Interviewer: The target is an ArnR1-like winged helix-turn-helix domain-containing protein from Cytophagales.

Target sequence: MVEKQEILNLEDVKKDILELCLQPQSREDILNFLHLDCTSGNYSRYIGALLTNRFIKTNLLDKRRSRQEKYIVTQKGLNYLKAIAF

Starting binder: SEKKKELIKELGNIIDDLADEYKILIIKLRRLVKVLKEPGPDEKKVEKMIKVIEEILEHMDQLKVEIIEKIEEIIEEN

Here is the predicted structure of the unmutated complex.
Amino acid sequence: MVEKQEILNLEDVKKDILELCLQPQSREDILNFLHLDCTSGNYSRYIGALLTNRFIKTNLLDKRRSRQEKYIVTQKGLNYLKAIAF
Amino acid sequence: SEKKKELIKELGNIIDDLADEYKILIIKLRRLVKVLKEPGPDEKKVEKMIKVIEEILEHMDQLKVEIIEKIEEIIEEN
């Protein structure tokens, strides 16, 4: 009866996503890392938000459809990671 | 023009990034103050924190230059 899918708070996982994106990662790589289904809602909530706010960026220069779009942390994202580290 | 509208959008994004870098800077400055309040603060840790602060300031300087350059591009677009 109860199929419990915990909704992760973005601020709780933001550090982990940005650290993962120190290397190029696909949409699926990021969501699988978080143990989340690859749905449009999960993409929007975790990846879309970070992309819109420019904490991550697309890795490929060719904006025309690539086989697999990859994401990498921006300088702003890197500075964030360094700021929250002790 | 369409180019002018795109340039203005880009300017807004650069300004938003500068605002975010400022918030990020404050995070690290507050943590530095906390570390300095500890008895016998770890000098190597403080040095690392200062280097991070310098990197944030460097990116803010880059964003400031980009802002001016973008404004000049917008003005040159008839």

Designer: All structures and binding effects here come from computation, not measurement.

Interviewer: What does Ile24→Tyr + Ile27→Phe do to the binder?

Designer: It is predicted to weaken binding greatly. Both isoleucines sit on helix 1, Ile24 against the target's Asn79 and Tyr80, Ile27 against its Ala83. The variant has no reliable placement, perhaps because aromatic rings crowd this patch. The starting design stays.

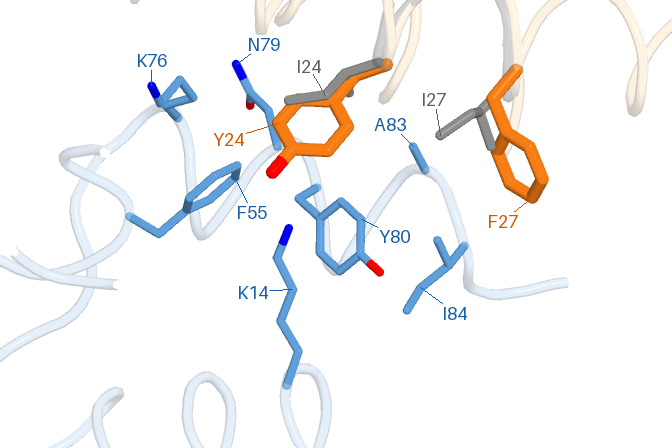
Ile24→Tyr + Ile27→Phe overlaid on the earlier pose, with old side chains gray, new ones orange, and target residues including Asn79, Tyr80 and Ala83 blue. In every panel, a dashed line is a polar contact in that particular model; the description keeps to bonds found in a majority of the models.

Interviewer: And Asp17→Glu + Glu55→Asn + His59→Thr?

Designer: That is expected to be a much weaker binder. Asp17 forms salt bridges with the target's Arg54 and Lys76. On helix 2, Glu55 pairs with target Lys82, and His59 rests against target Gln75 and Lys76. The new contacts are uncertain, and no single mutation can be blamed.

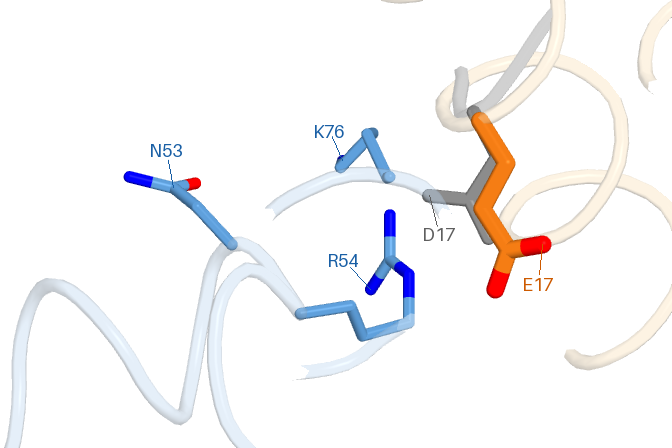
Asp17→Glu overlaid on the earlier pose, beside target Arg54 and Lys76.

Interviewer: What about Asn13→Gln + Arg31→Lys?

Designer: The pair is computed to be very unfavorable. On helix 1, Asn13 hydrogen-bonds to target Arg54, and Arg31 to the backbone of target Ile84. Even conservative swaps alter reach, but without a dependable pose the cause is unclear.

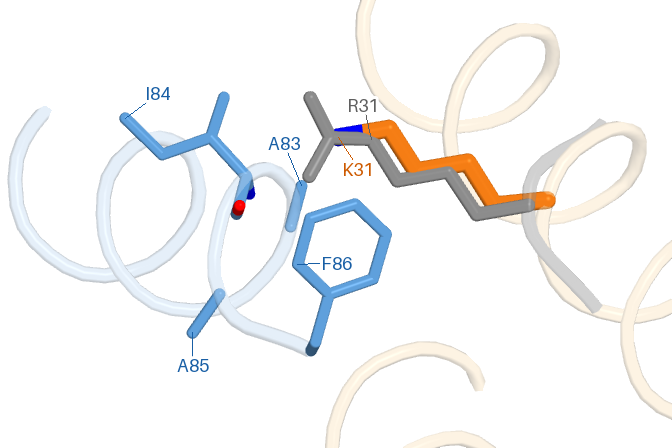
Arg31→Lys overlaid on the earlier pose, near target Ala83 and Ile84.

Interviewer: How does Glu55→Leu fare?

Designer: The variant is predicted to bind far more weakly. Leucine cannot replace glutamate's salt bridge to target Lys82, and no convincing complex emerges. Since nothing else changes, that charge pair probably matters.

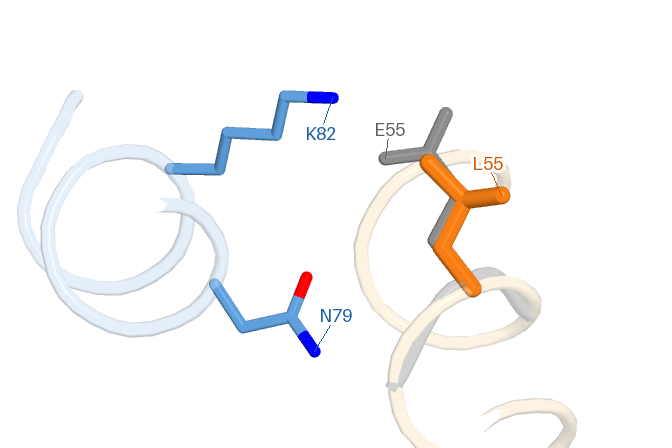
Glu55→Leu overlaid on the earlier pose, beside target Asn79 and Lys82.

Interviewer: And Ile27→Met + Arg31→Lys?

Designer: This is predicted to strengthen binding, and becomes the best design so far. Longer, flexible Met27 reaches target Ile84 as well as Ala83. Lys31 gives up arginine's packing against Ile84 but hydrogen-bonds to the backbone of both residues, and binder Lys48 now meets target Phe86. Lys31 also appears alongside Asn13→Gln, so its effect may depend on its partner, or the partners may drive both outcomes.

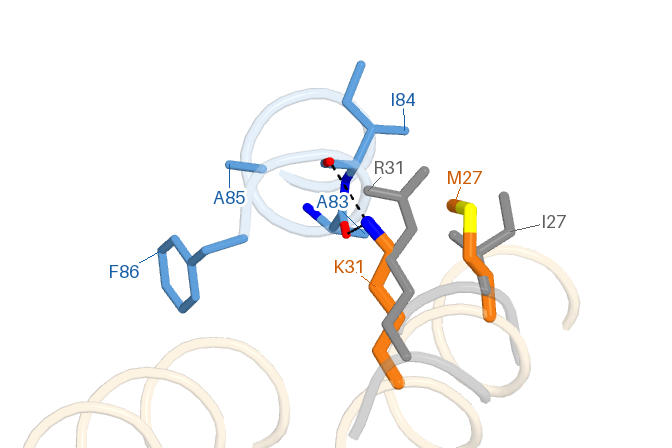
Ile27→Met + Arg31→Lys beside target Ala83, Ile84 and Phe86.

Interviewer: From that design, what does Asp17→Gln do?

Designer: It is computed to be highly unfavorable. Glutamine is longer and neutral, so it cannot form aspartate's salt bridges with target Arg54 and Lys76. The binder's position becomes uncertain, suggesting that this short acid is an anchor.

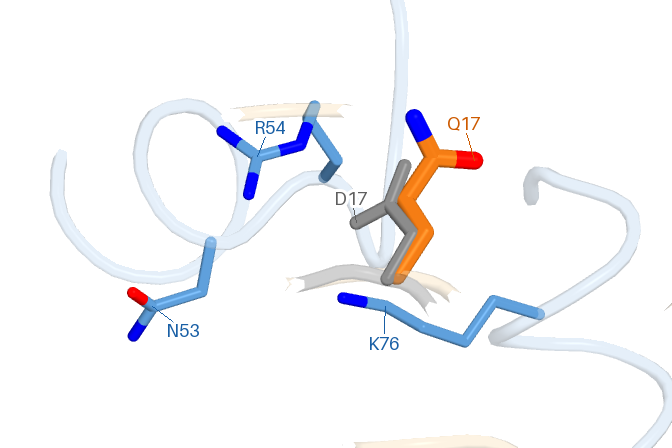
Asp17→Gln overlaid on the earlier pose, near target Arg54 and Lys76.

Interviewer: What about Asp17→Lys + Ile24→Leu + Ile56→Trp?

Designer: A much weaker binder is expected, with no trustworthy pose. Lys17 brings positive charge to a site facing the target's Arg54 and Lys76, which may repel it. The other mutations reshape side chains lying against target Asn79, and their share is unknown.

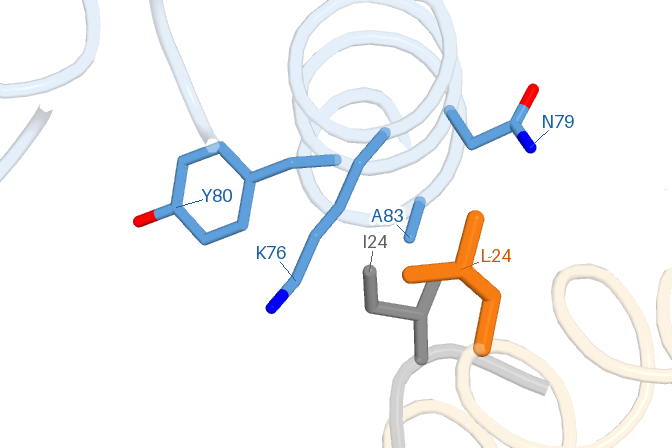
Ile24→Leu beside target Asn79 and Tyr80.

Interviewer: And Ile24→Glu + Glu55→Thr + His59→Phe?

Designer: Together they are predicted to weaken binding sharply. The new contacts are unresolved, but the trial puts a charge where isoleucine meets target Tyr80, removes the acid facing target Lys82, and makes the ring beside target Gln75 nonpolar. Any of these could contribute.

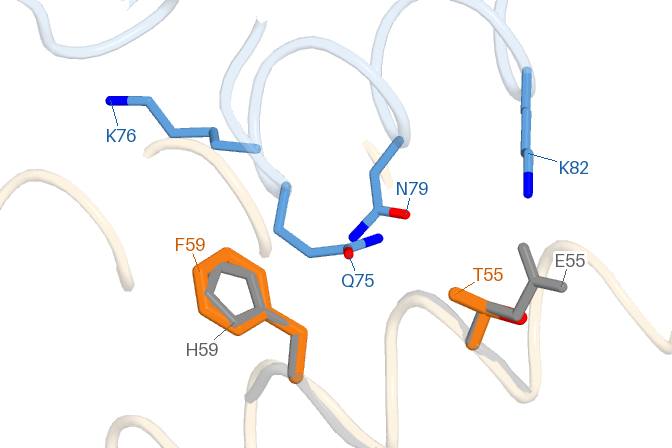
Glu55→Thr + His59→Phe overlaid on the earlier pose, near target Gln75, Lys76 and Lys82.

Interviewer: How does Asp17→Ser + Lys31→Arg + Glu55→Arg fare?

Designer: It is predicted to bind much more weakly, and cannot be placed reliably. Position 31, which bonds to the target backbone, merely regains its starting residue. The likelier cause is losing the acids that pair with target Arg54, Lys76 and Lys82.

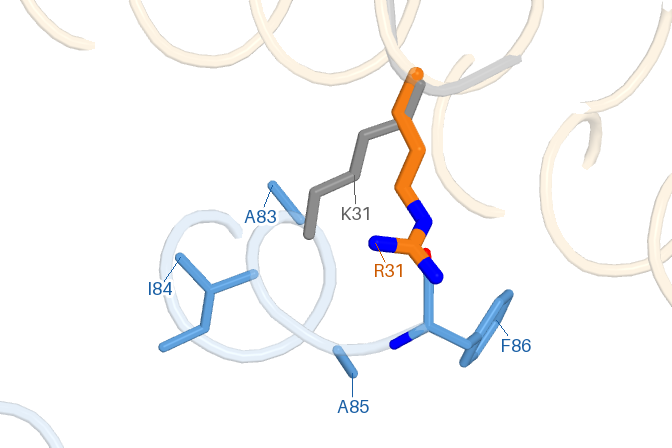
Lys31→Arg overlaid on the earlier pose, beside target Ala83 and Ile84.

Interviewer: What does Glu58→Lys do?

Designer: It is computed to be favorable and joins the best design so far. Neither residue at this helix 2 position makes lasting contact with the target. Binder Lys31 gains packing against target Ile84, but the contacts don't really explain the result.

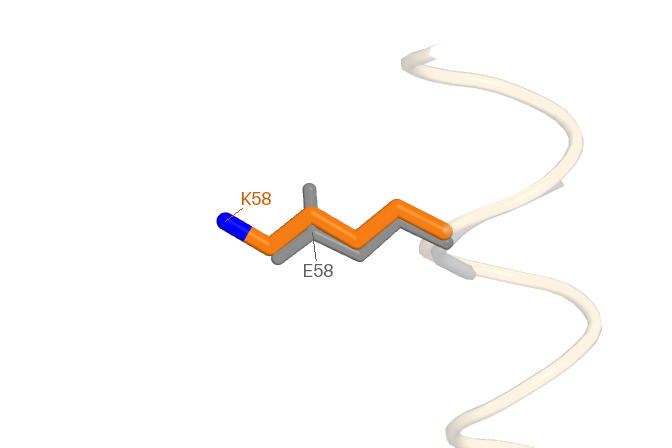
Glu58→Lys, with no target residue near enough to draw.

Interviewer: And Asn13→Lys + Met49→Leu + Glu55→Asp?

Designer: That is expected to be a far weaker binder. Beforehand, Asn13 bonds to target Arg54, Met49 touches target Phe86, and Glu55 pairs with target Lys82; afterwards the arrangement is uncertain. Lys13 may repel Arg54, and aspartate may be too short for Lys82, though the trial isolates neither effect.

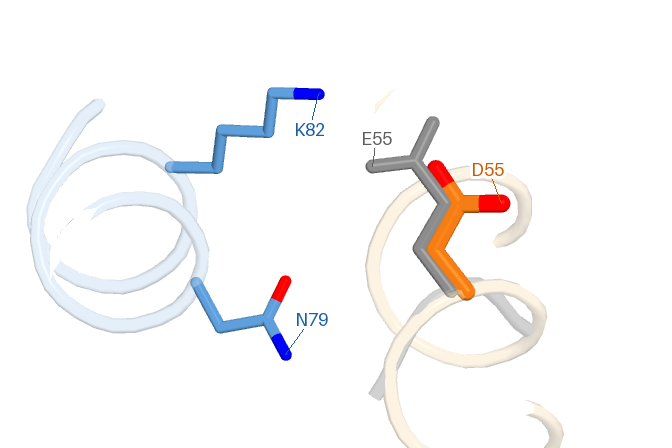
Glu55→Asp overlaid on the earlier pose, near target Asn79 and Lys82.

Interviewer: What about Glu21→Asn + Met27→Gly + Lys28→Leu?

Designer: This helix 1 variant is predicted to bind more tightly, and all three mutations carry forward. Asn21 keeps the hydrogen bond to target Asn79 while shedding glutamate's packing. Gly27 loses methionine's contacts with target Tyr80, Ala83 and Ile84. Leu28 stays against Ala83 and trades lysine's bonds to the target backbone for contact with target Phe86.

Binder Lys31 leaves Ile84 for Phe86, binder Val52 also meets that ring, and binder His59 gains a hydrogen bond to Asn79. Better enclosure of Phe86 plausibly outweighs the losses, but the credit belongs to the combination.

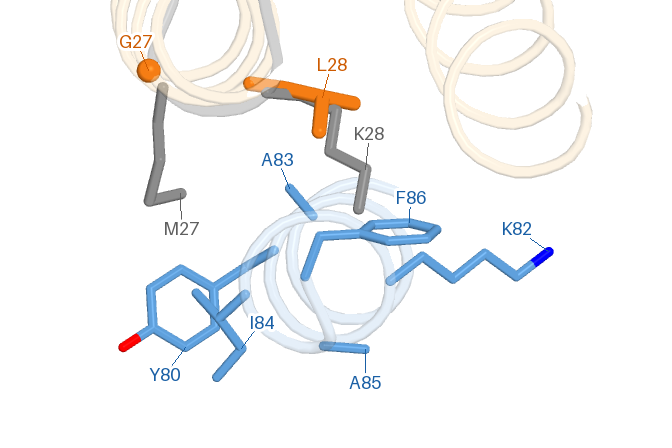
Met27→Gly + Lys28→Leu beside target Ala83, Ile84 and Phe86.

Interviewer: How does Asn13→Tyr + Asp17→Glu + Met49→Trp fare?

Designer: It is computed to be strongly unfavorable, leaving no clear binding mode. Bulky rings replace the residues touching target Arg54 and Phe86. Glu17 keeps the charge facing target Arg54 and Lys76, but its extra length may spoil the geometry, although it again comes with other mutations.

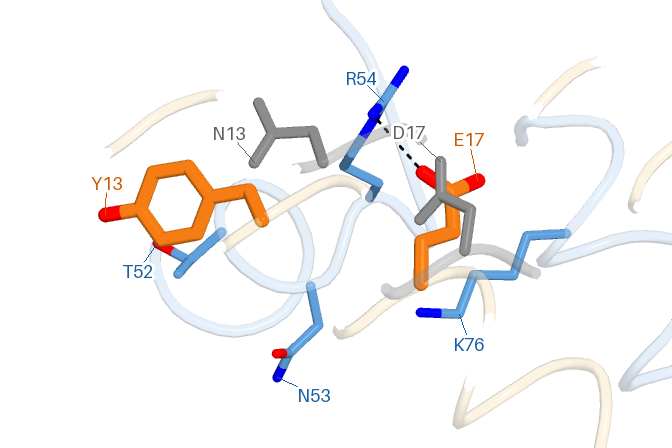
Asn13→Tyr + Asp17→Glu near target Asn53, Arg54 and Lys76.

Interviewer: And Asp17→Gln + Asn21→Thr + Glu55→Tyr?

Designer: These are predicted to weaken binding severely. Asp17→Gln is already unfavorable alone in an earlier design. Here the acid facing target Lys82 goes too, and threonine may miss asparagine's bond to target Asn79. The pose is too uncertain to tell.

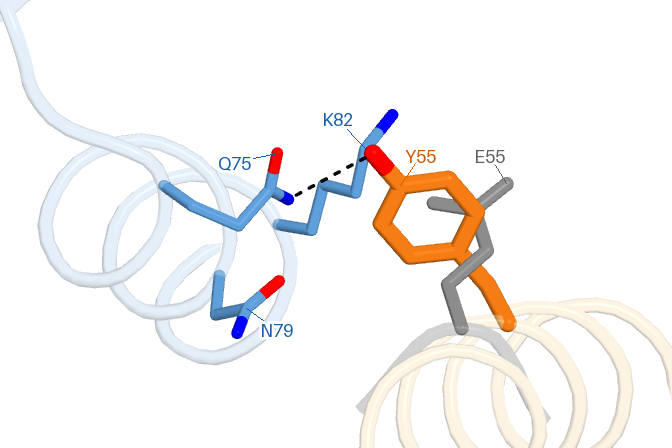
Glu55→Tyr beside target Gln75, Asn79 and Lys82.

Interviewer: What does Asp16→Leu + Asp20→Asn + Lys31→Leu do?

Designer: The result is expected to be a much weaker binder. Asp16 only grazes target Arg54, and Leu16 has no persistent contact. Asn20 still touches target Lys76 but loses the salt bridge. Leu31 lacks lysine's bond to the backbone of target Ala83 and just brushes Phe86.

Binder Glu10 gains a salt bridge to Arg54, but Asn13 loses its hydrogen bond there, while binder Ile24 and His59 part from target Tyr80 and Lys76, respectively. Losing polar links may loosen the wider interface.

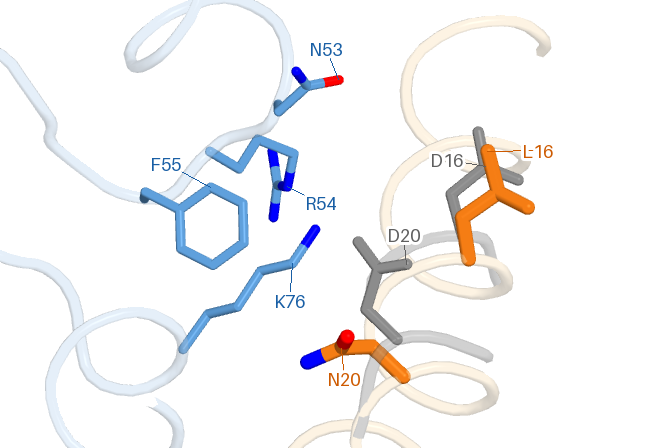
Asp16→Leu + Asp20→Asn near target Arg54 and Lys76.

Interviewer: What about Lys48→Glu + Val52→Trp?

Designer: That variant is predicted to bind more weakly. Both helix 2 positions still touch target Phe86, and Trp52 keeps valine's contact with target Lys82. However, binder Glu55 loses its salt bridge to that lysine, possibly because the large ring disturbs it.

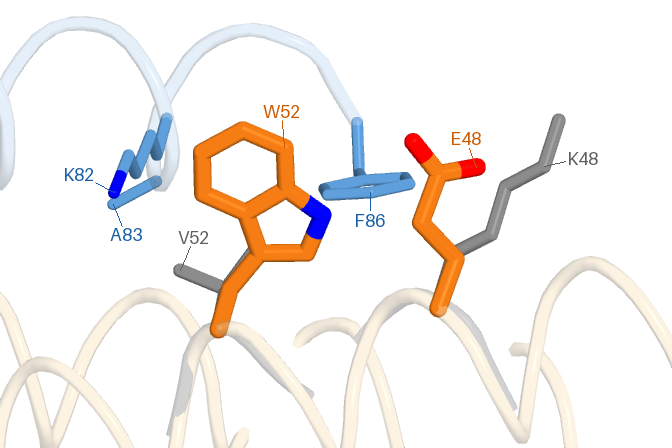
Lys48→Glu + Val52→Trp beside target Lys82 and Phe86.

Interviewer: Which design comes out best overall?

Designer: The one carrying Glu21→Asn + Ile27→Gly + Lys28→Leu + Arg31→Lys + Glu58→Lys. It is predicted to bind much more tightly than the start, with a confidently modelled interface.

Its sequence: SEKKKELIKELGNIIDDLADNYKILIGLLRKLVKVLKEPGPDEKKVEKMIKVIEEILKHMDQLKVEIIEKIEEIIEEN

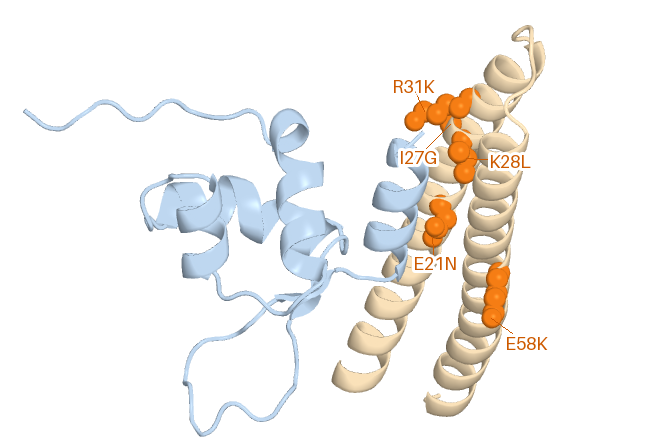
The whole final complex, with the target pale blue, the binder pale orange, and side chains differing from the start as orange spheres.

Interviewer: So what does this target want from a binder?

Designer: The predictions favor acids facing its basic residues: binder Asp17 for target Arg54 and Lys76, Asp20 for Lys76, and Glu55 for Lys82. Single mutations support positions 17 and 55 most directly. Polar side chains supply hydrogen bonds, from binder Asn13 to target Arg54, and from binder Asn21 and His59 to target Asn79.

They also favor moderately sized nonpolar groups: binder Ile24 and Ile56 against target Asn79, and binder Leu28, Met49 and Val52 around target Phe86. The binder's Lys31, Lys45 and Lys48 flank that ring, with Lys31 also bonding to the target backbone. In this setting, position 27 needs no side chain.

They argue against neutralizing or reversing those acids. Changing their length or adding bulky aromatics at the interface also looks unfavorable, though that evidence comes only from combined mutations.